A nanobody against a Dabb family protein

The target, a Dabb family protein from Microbacteriaceae or possibly one domain of it: MIVHNIAFKLAETDPRVRAEQTAEFARRIRDLGGKVPGLQSISVGTDVGRIADHYDLVLVSHHDSYEDLEAYQAHPLHVEVIEFGKTIVSARACVDYEVA

The starting nanobody: QVQLVESGGGLVQAGGSLRLSCAASGYTDGINWMGWFRQAPGKEREGVAAMVVSTDKALYADSVKGRFTISRDKGKNTVYLQMDSLKPEDTATYYCAAGIRRRGSWLDIHWGQGTQVTVSS

Structure prediction before any mutation:
Amino acid sequence: MIVHNIAFKLAETDPRVRAEQTAEFARRIRDLGGKVPGLQSISVGTDVGRIADHYDLVLVSHHDSYEDLEAYQAHPLHVEVIEFGKTIVSARACVDYEVA
Amino acid sequence: QVQLVESGGGLVQAGGSLRLSCAASGYTDGINWMGWFRQAPGKEREGVAAMVVSTDKALYADSVKGRFTISRDKGKNTVYLQMDSLKPEDTATYYCAAGIRRRGSWLDIHWGQGTQVTVSS
Repeated sequence: MIVHNIAFKLAETDPRVRAEQTAEFARRIRDLGGKVPGLQSISVGTDVGRIADHYDLVLVSHHDSYEDLEAYQAHPLHVEVIEFGKTIVSARACVDYEVA
Repeated sequence: QVQLVESGGGLVQAGGSLRLSCAASGYTDGINWMGWFRQAPGKEREGVAAMVVSTDKALYADSVKGRFTISRDKGKNTVYLQMDSLKPEDTATYYCAAGIRRRGSWLDIHWGQGTQVTVSS
């Protein structure tokens, strides 16, 4: 099983707009749950906001295989979420790891 | 460094069919998936279909399942979108897209110029 982790940092500096963008991005990511083949589960957490240098949100998704992760990432619905993310994200950090 | 060229758009009556083609050239070894997106005036671009190059797995938006078929010519970096049972709601500019694997990024998406599909009632 593959666990896919991505943390995102948004470019916006206005805290109100940044919070709105974070919530919308999280909503779009969560909406993929149950709709995309190869996506076993997905969760999104938003940063608690106490440390200024922290990233804004993290997703964690589970896939039965790396091939399922690739199919998930190529899915048109996922690509739509990526294209939205490109308009607001300034940085990403990604880790994929295997579990039994 | 990847170029995508769409063809096959046009005007068709509702219930009719069209077949779109997209040929990829340039640096094609890094293509992970190829697919189709569409945009109608005043709307956001929406995903239609995609194919994972390594497995030929086909993926579809719910709105086109059973009516549209994505396929690939295995000897070429060309994907096709067969569009059957077309509806006026399918009227849009159709864009070919390719996801390029870069070191650590899946946000590297290349887009074609688009081809117009118009479905008259």

The site lies mostly on the target's helical surface between Glu67 and Lys86, where acidic side chains flank a nonpolar patch of Ala71, Ala74, Pro76 and Val79. The binder starts with Trp33, Phe37, Ala50 and Leu59 on this patch. Its Arg101 forms a salt bridge with the target's Glu70, and its Glu44 forms another with the target's Arg28.

All structures and binding effects described here are predicted by computation, and none is measured. Numbering is sequential along each chain and follows no antibody scheme. Each variant is built on and compared with the template, the best design up to that point.

1. What does W33F + S105D, in CDR1 and CDR3, do to the starting design? Predicted affinity is essentially unchanged, and the template stays. Phe33 covers the target's Ala74 and Val79 as tryptophan does, and Asp105 hydrogen-bonds to the target's Arg92 through the backbone. The binder's Arg101 loses its salt bridge while Ile109 gains packing on the target's Val79, Ile82 and Glu83, so gains and losses may cancel.

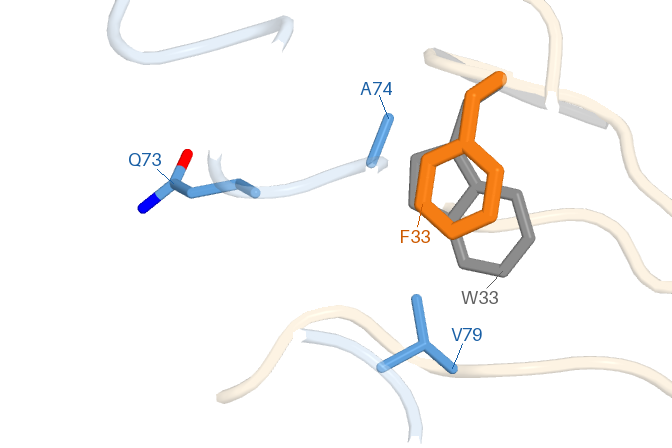
W33F beside the target's Gln73, Ala74 and Val79, with the old side chain gray, the new one orange and target residues blue. These views use one predicted model apiece and draw its polar contacts as dashes; some don't hold up in repeat predictions, and the text doesn't count them.

2. How does I109V, in CDR3, fare? It is computed to be neutral and is not kept. Ile109 only grazes the target's Val79, Ile82, Glu83 and Lys86, and valine still brushes the last two. So loose a contact probably has little to lose from the removal of one carbon.

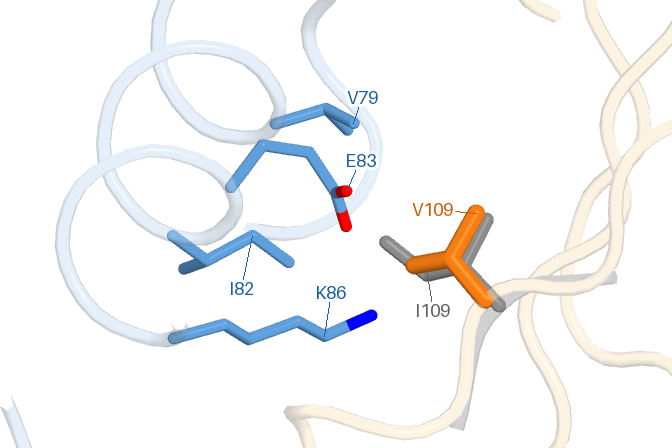
I109V with the target's Val79, Ile82, Glu83 and Lys86.

3. What follows from L107D, also in CDR3? Predicted affinity stays about level, so the template is retained. Leu107 packs against the target's Ile82, Lys86 and Arg92, with a backbone hydrogen bond to Lys86, whereas aspartate only skims Lys86. The binder's Arg101 also loses its salt bridge, and Ile109 gains contact with the target's Glu83. A negative charge near basic residues might offset the losses, though no new salt bridge appears.

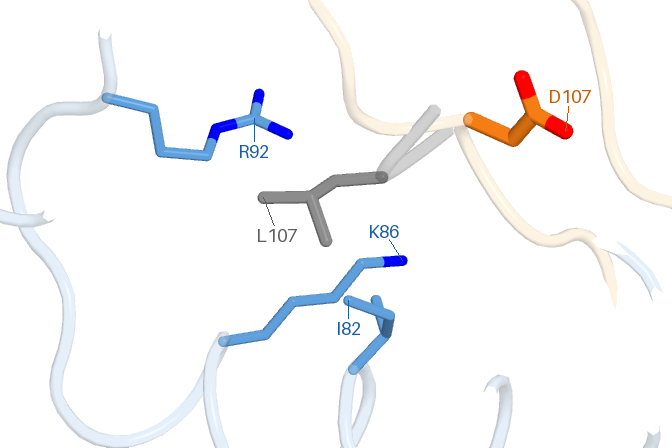
L107D with the target's Ile82, Lys86 and Arg92.

4. What is the effect of W33L in CDR1? The computed effect is negligible, and the binder keeps Trp33. The smaller leucine reaches the target's Ala74 but not Val79, which the binder's Ile109 now covers along with Glu83. The binder's Arg101 trades its salt bridge for a hydrogen bond to the target's Gln73. Neighbors thus seem able to compensate for the missing ring.

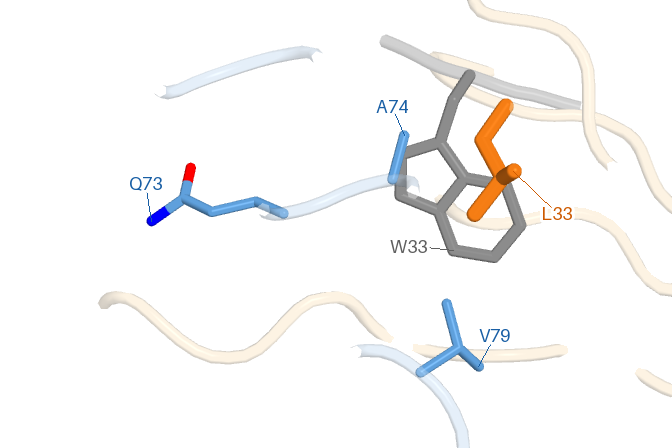
W33L with the target's Gln73, Ala74 and Val79.

5. How does T55N, in CDR2, compare with the template? Predicted affinity hardly moves, and the replacement is dropped. Both threonine and asparagine make only glancing contact with the target's Glu67, as expected for small polar side chains at the rim of an interface.

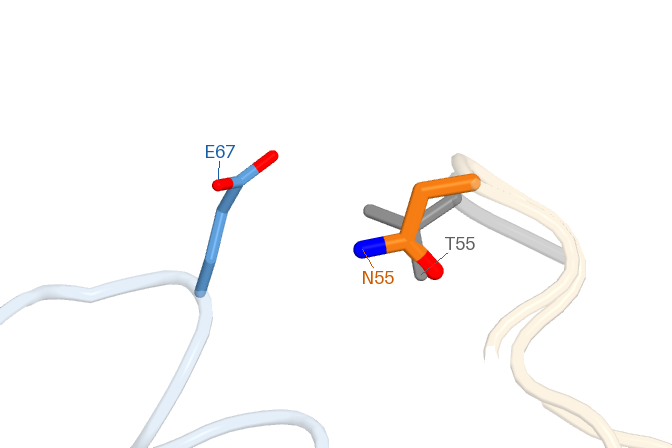
T55N with the target's Glu67.

6. What comes of A50L in CDR2? Predicted affinity decreases, and the template stands. Ala50 rests against the target's Pro76, but with leucine the complex cannot be modelled reliably. A likely reading is that the space beside the proline ring fits a methyl group and little more.

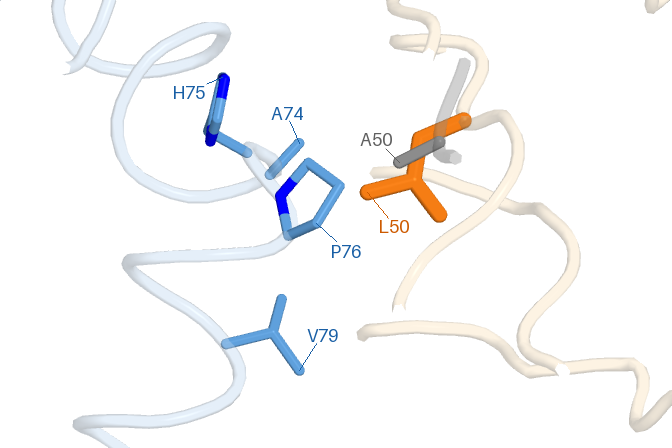
A50L with the target's Ala74, His75, Pro76 and Val79.

7. What does L59H do in CDR2? It is computed to be unfavorable and is discarded. Leu59 lies across the target's Ala71, Ala74 and His75. Histidine keeps His75 and reaches the target's Pro37 but leaves both alanines, and the binder's Lys57 loses Ala71 too. A flat, polar ring appears to cover these methyl groups less well than leucine.

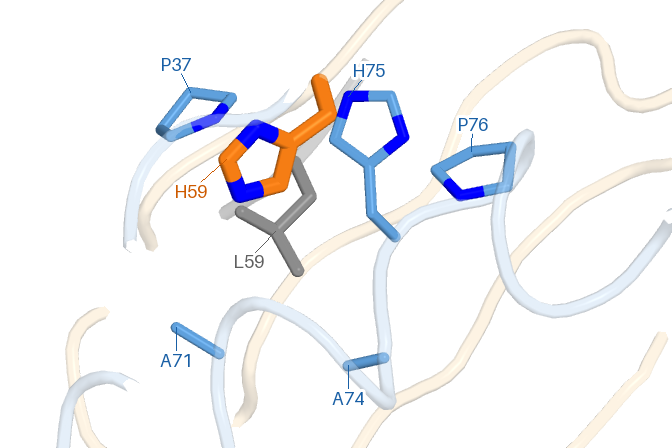
L59H with the target's Pro37, Ala71, Ala74, His75 and Pro76.

8. How does N32F, in CDR1, fare? Predicted affinity increases, and this variant becomes the template. Asn32 scarcely reaches the target's Glu70, while phenylalanine packs against both Glu70 and Gln73. The binder's Ile109 also settles on the target's Glu83. Glutamate and glutamine have nonpolar stems beneath their polar tips, and the ring probably gains by covering them.

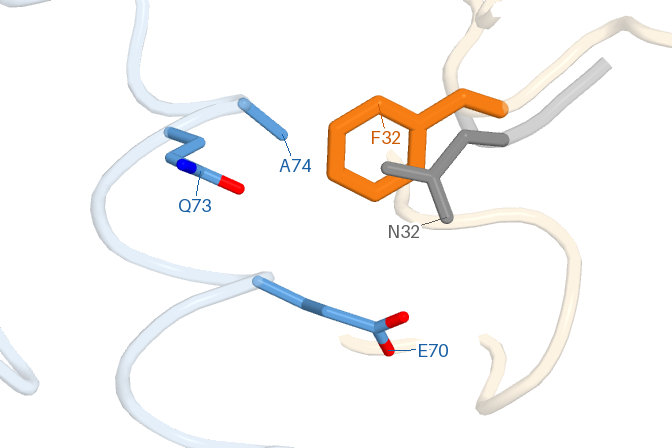
N32F with the target's Glu70, Gln73 and Ala74.

9. What happens with F32R + L59I, in CDR1 and CDR2? The pair is computed to be unfavorable and is not adopted. Despite its complementary charge, Arg32 only brushes the target's Glu70, and Ile59 keeps the target's two alanines but loses His75. The binder gains a few contacts, including a hydrogen bond from Ser54 to Glu70, but loses the Arg101 salt bridge, Ala50's packing and Gly47's backbone bond to the target's Glu80. Either replacement could be responsible.

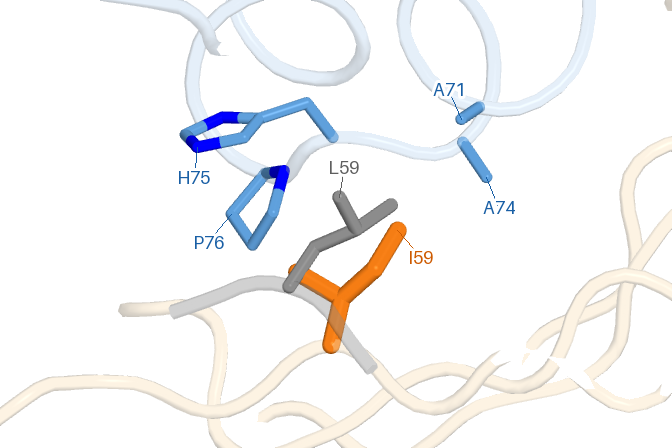
L59I with the target's Ala71, Ala74, His75 and Pro76.

10. What is the result of L59F + R101W, in CDR2 and CDR3? Predicted affinity decreases sharply, so the template is unchanged. Phe59 gives up the target's Ala74 and reaches toward its Pro37. Arg101 in the template bonds to the target's Glu70 and Gln73, but tryptophan merely grazes Gln73, and the binder's Leu107 loses its backbone bond to the target's Lys86. Removing a positive charge from this acidic surface plausibly hurts, although the two effects cannot be separated.

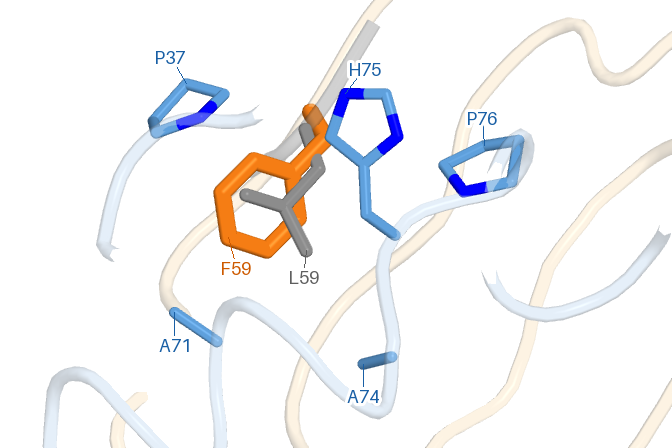
L59F with the target's Pro37, Ala71, Ala74, His75 and Pro76.

11. How does W33Y, in CDR1, compare? Predicted affinity decreases, and Trp33 stays. Tyrosine packs on the same target residues, Ala74 and Val79, and the binder's Phe32 even gains Ala74, so the contacts do not explain the result. Since phenylalanine and leucine are tolerated on the earlier template, the hydroxyl may be ill suited to this nonpolar spot.

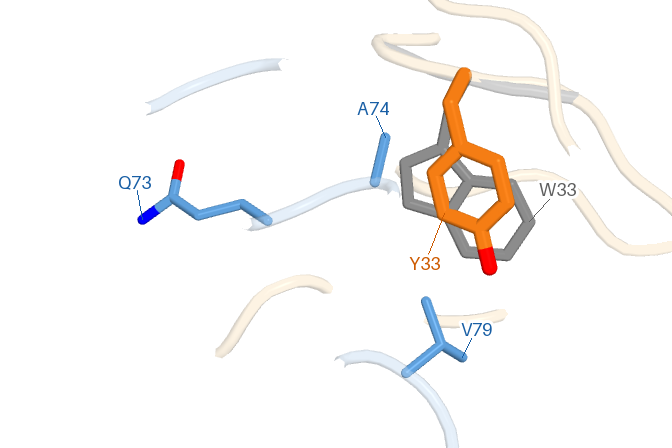
W33Y with the target's Gln73, Ala74 and Val79.

12. What does V52F do in CDR2? It is computed to be strongly unfavorable and is set aside. Val52 sits lightly against the target's Glu70, Ala71 and Ala74, and with phenylalanine no dependable binding arrangement emerges. A rigid ring may be too bulky this close to the helix.

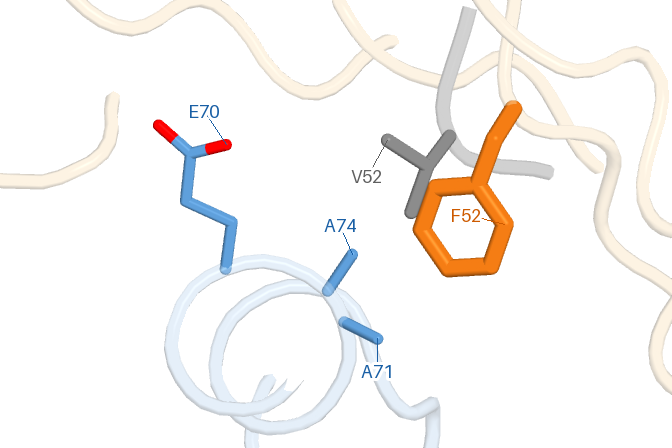
V52F with the target's Glu70, Ala71 and Ala74.

13. What does V52R do at the same position? Predicted affinity decreases steeply, and the template keeps valine. Arginine might be expected to pair with the target's nearby Glu67 and Glu70, yet the binder's placement becomes too uncertain to read contacts from. Positive charge alone is evidently insufficient, perhaps because the broad guanidinium group is hard to fit.

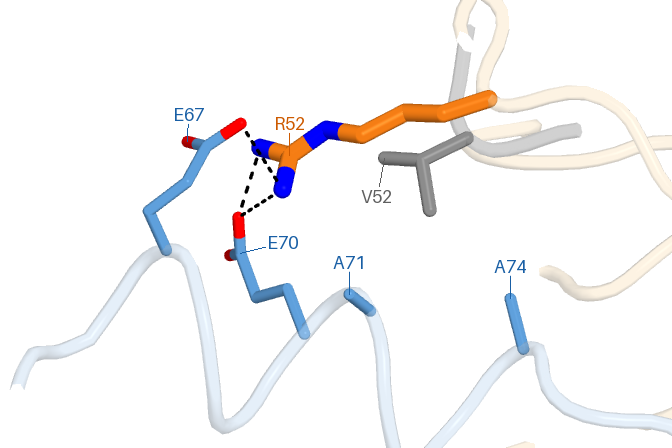
V52R with the target's Glu67, Glu70, Ala71 and Ala74.

14. How does V52S + S105D, in CDR2 and CDR3, fare? This combination is computed to be very unfavorable and is not carried forward. The model is too uncertain to show what becomes of Val52's light contacts or Ser105's backbone bond to the target's Arg92. Because S105D is tolerated in variant 1, suspicion falls on serine, which offers little nonpolar surface, but that remains an inference.

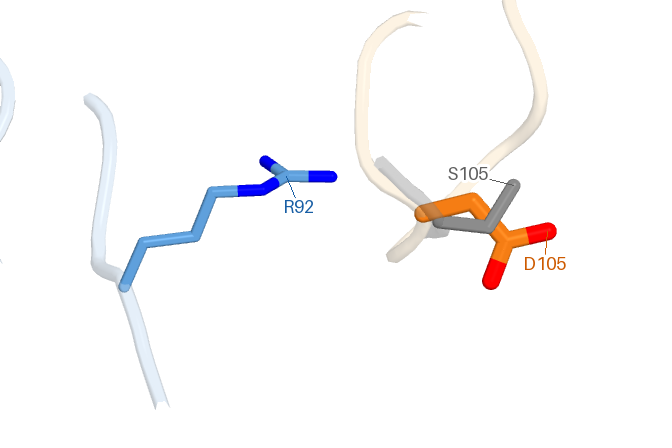
S105D with the target's Arg92.

15. What does L107D, in CDR3, do on the template carrying Phe32? Predicted affinity increases, making this the new template. Here Leu107 offers only a backbone hydrogen bond to the target's Lys86, which aspartate preserves. The binder's Phe32 gains the target's Ala74, while Trp111 leaves the target's Glu83. Unlike in variant 3, leucine has no packing to forfeit, so a charge suited to the target's Lys86 and Arg92 may now give a net gain, even without a salt bridge.

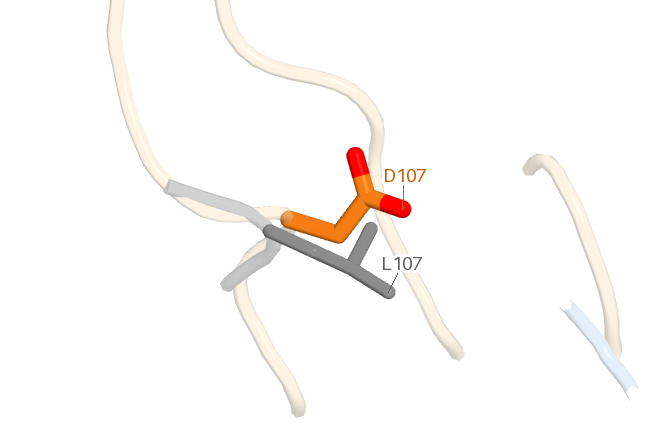
L107D, with no target residue near enough to be drawn.

16. What follows from G104A + D107L, both in CDR3? Predicted affinity decreases, and the template keeps Gly104 and Asp107. Neither residue at position 104 touches the target consistently. Leu107 adds packing on the target's Ile82, but the binder loses Phe32's contact with Ala74, Tyr60's backbone bond to His75 and Arg101's bond to Gln73, with some new packing from Lys57 and Trp111. Undoing the previous gain could account for the decrease, leaving alanine's effect unknown.

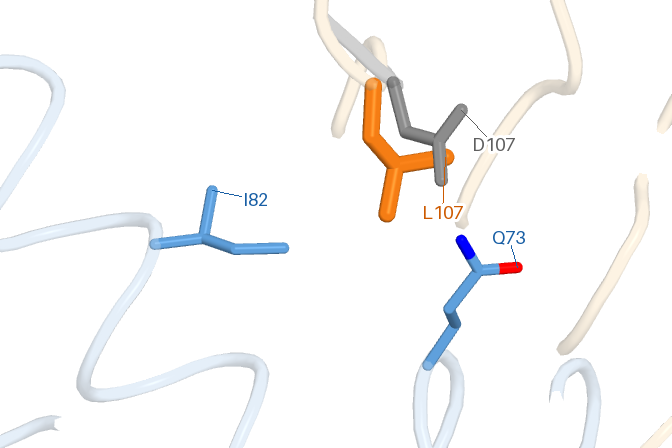
D107L with the target's Gln73 and Ile82.

17. What is the effect of V52K + I109V, in CDR2 and CDR3? The pair is computed to be favorable, and both replacements enter the template. Where Val52 makes only faint contact, lysine forms salt bridges with the target's Glu67 and Glu70 and packs along Glu70. Val109 keeps isoleucine's contact with the target's Glu83. The binder also regains the Glu44 salt bridge and Lys57's packing, while Trp106 loses the target's Gly85. I109V is neutral in variant 2, which points to lysine without isolating it. Its slim chain may fit where arginine does not, though the templates differ.

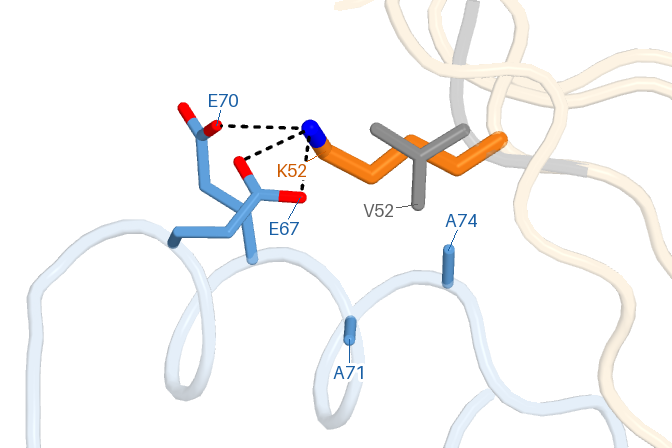
V52K with the target's Glu67, Glu70, Ala71 and Ala74.

18. How does F32I, in CDR1, fare? Predicted affinity decreases, so Phe32 remains. The ring spans the target's Glu70, Gln73 and Ala74, whereas isoleucine makes no lasting contact. The binder's Arg101 also loses its bonds to Glu70 and Gln73, though Lys52 picks up Ala74. Hydrophobicity alone seems insufficient, and the ring may also help position Arg101.

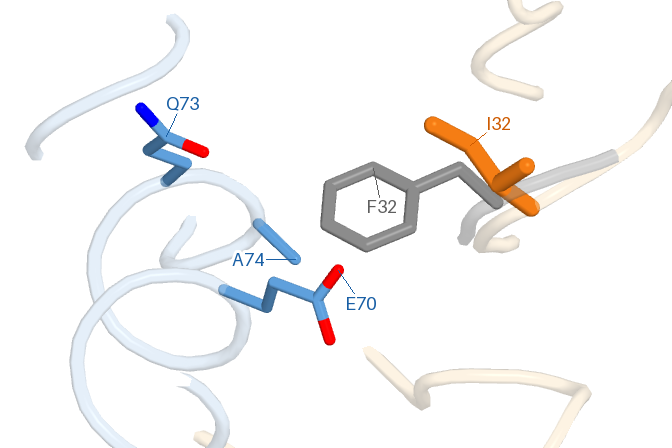
F32I with the target's Glu70, Gln73 and Ala74.

The best design is variant 17, which carries N32F + V52K + L107D + I109V and has a much higher predicted affinity than the start: QVQLVESGGGLVQAGGSLRLSCAASGYTDGIFWMGWFRQAPGKEREGVAAMKVSTDKALYADSVKGRFTISRDKGKNTVYLQMDSLKPEDTATYYCAAGIRRRGSWDDVHWGQGTQVTVSS

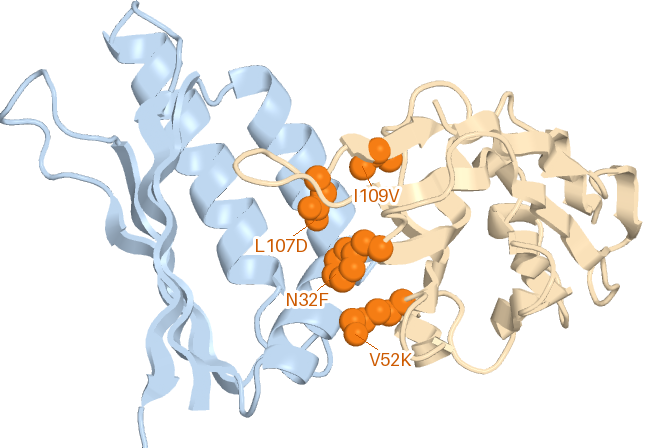
The whole final complex, with the target pale blue, the binder pale orange and the side chains that differ from the start as orange spheres.

Against this target, the predictions favor close nonpolar packing bordered by well-placed charges. The binder's Trp33, Phe37, Ala50 and Leu59 cover the target's surface from Ala71 to Val79. Position 50 appears to need a small side chain, and leucine is the best residue tried at 59. Position 33 tolerates other nonpolar residues on the starting design. At 32, the predictions favor an aromatic ring lying across the target's Glu70, Gln73 and Ala74.

Around the target's Glu67 and Glu70, they favor the binder's Lys52 and Arg101. At the basic end of the site, they favor Asp107 once Phe32 is present, beside Trp106, which in the final model packs on the target's Phe8, Ile82, Lys86, Val89 and Arg92. Binder positions 55 and 109 appear to accept conservative replacements.

The single replacements to avoid, by these predictions, are isoleucine at 32, tyrosine at 33, leucine at 50, histidine at 59 and especially phenylalanine or arginine at 52. Arg32, Ser52, Ile59, Phe59, Trp101 and Ala104 appear only in unfavorable pairs, so the case against each is weaker.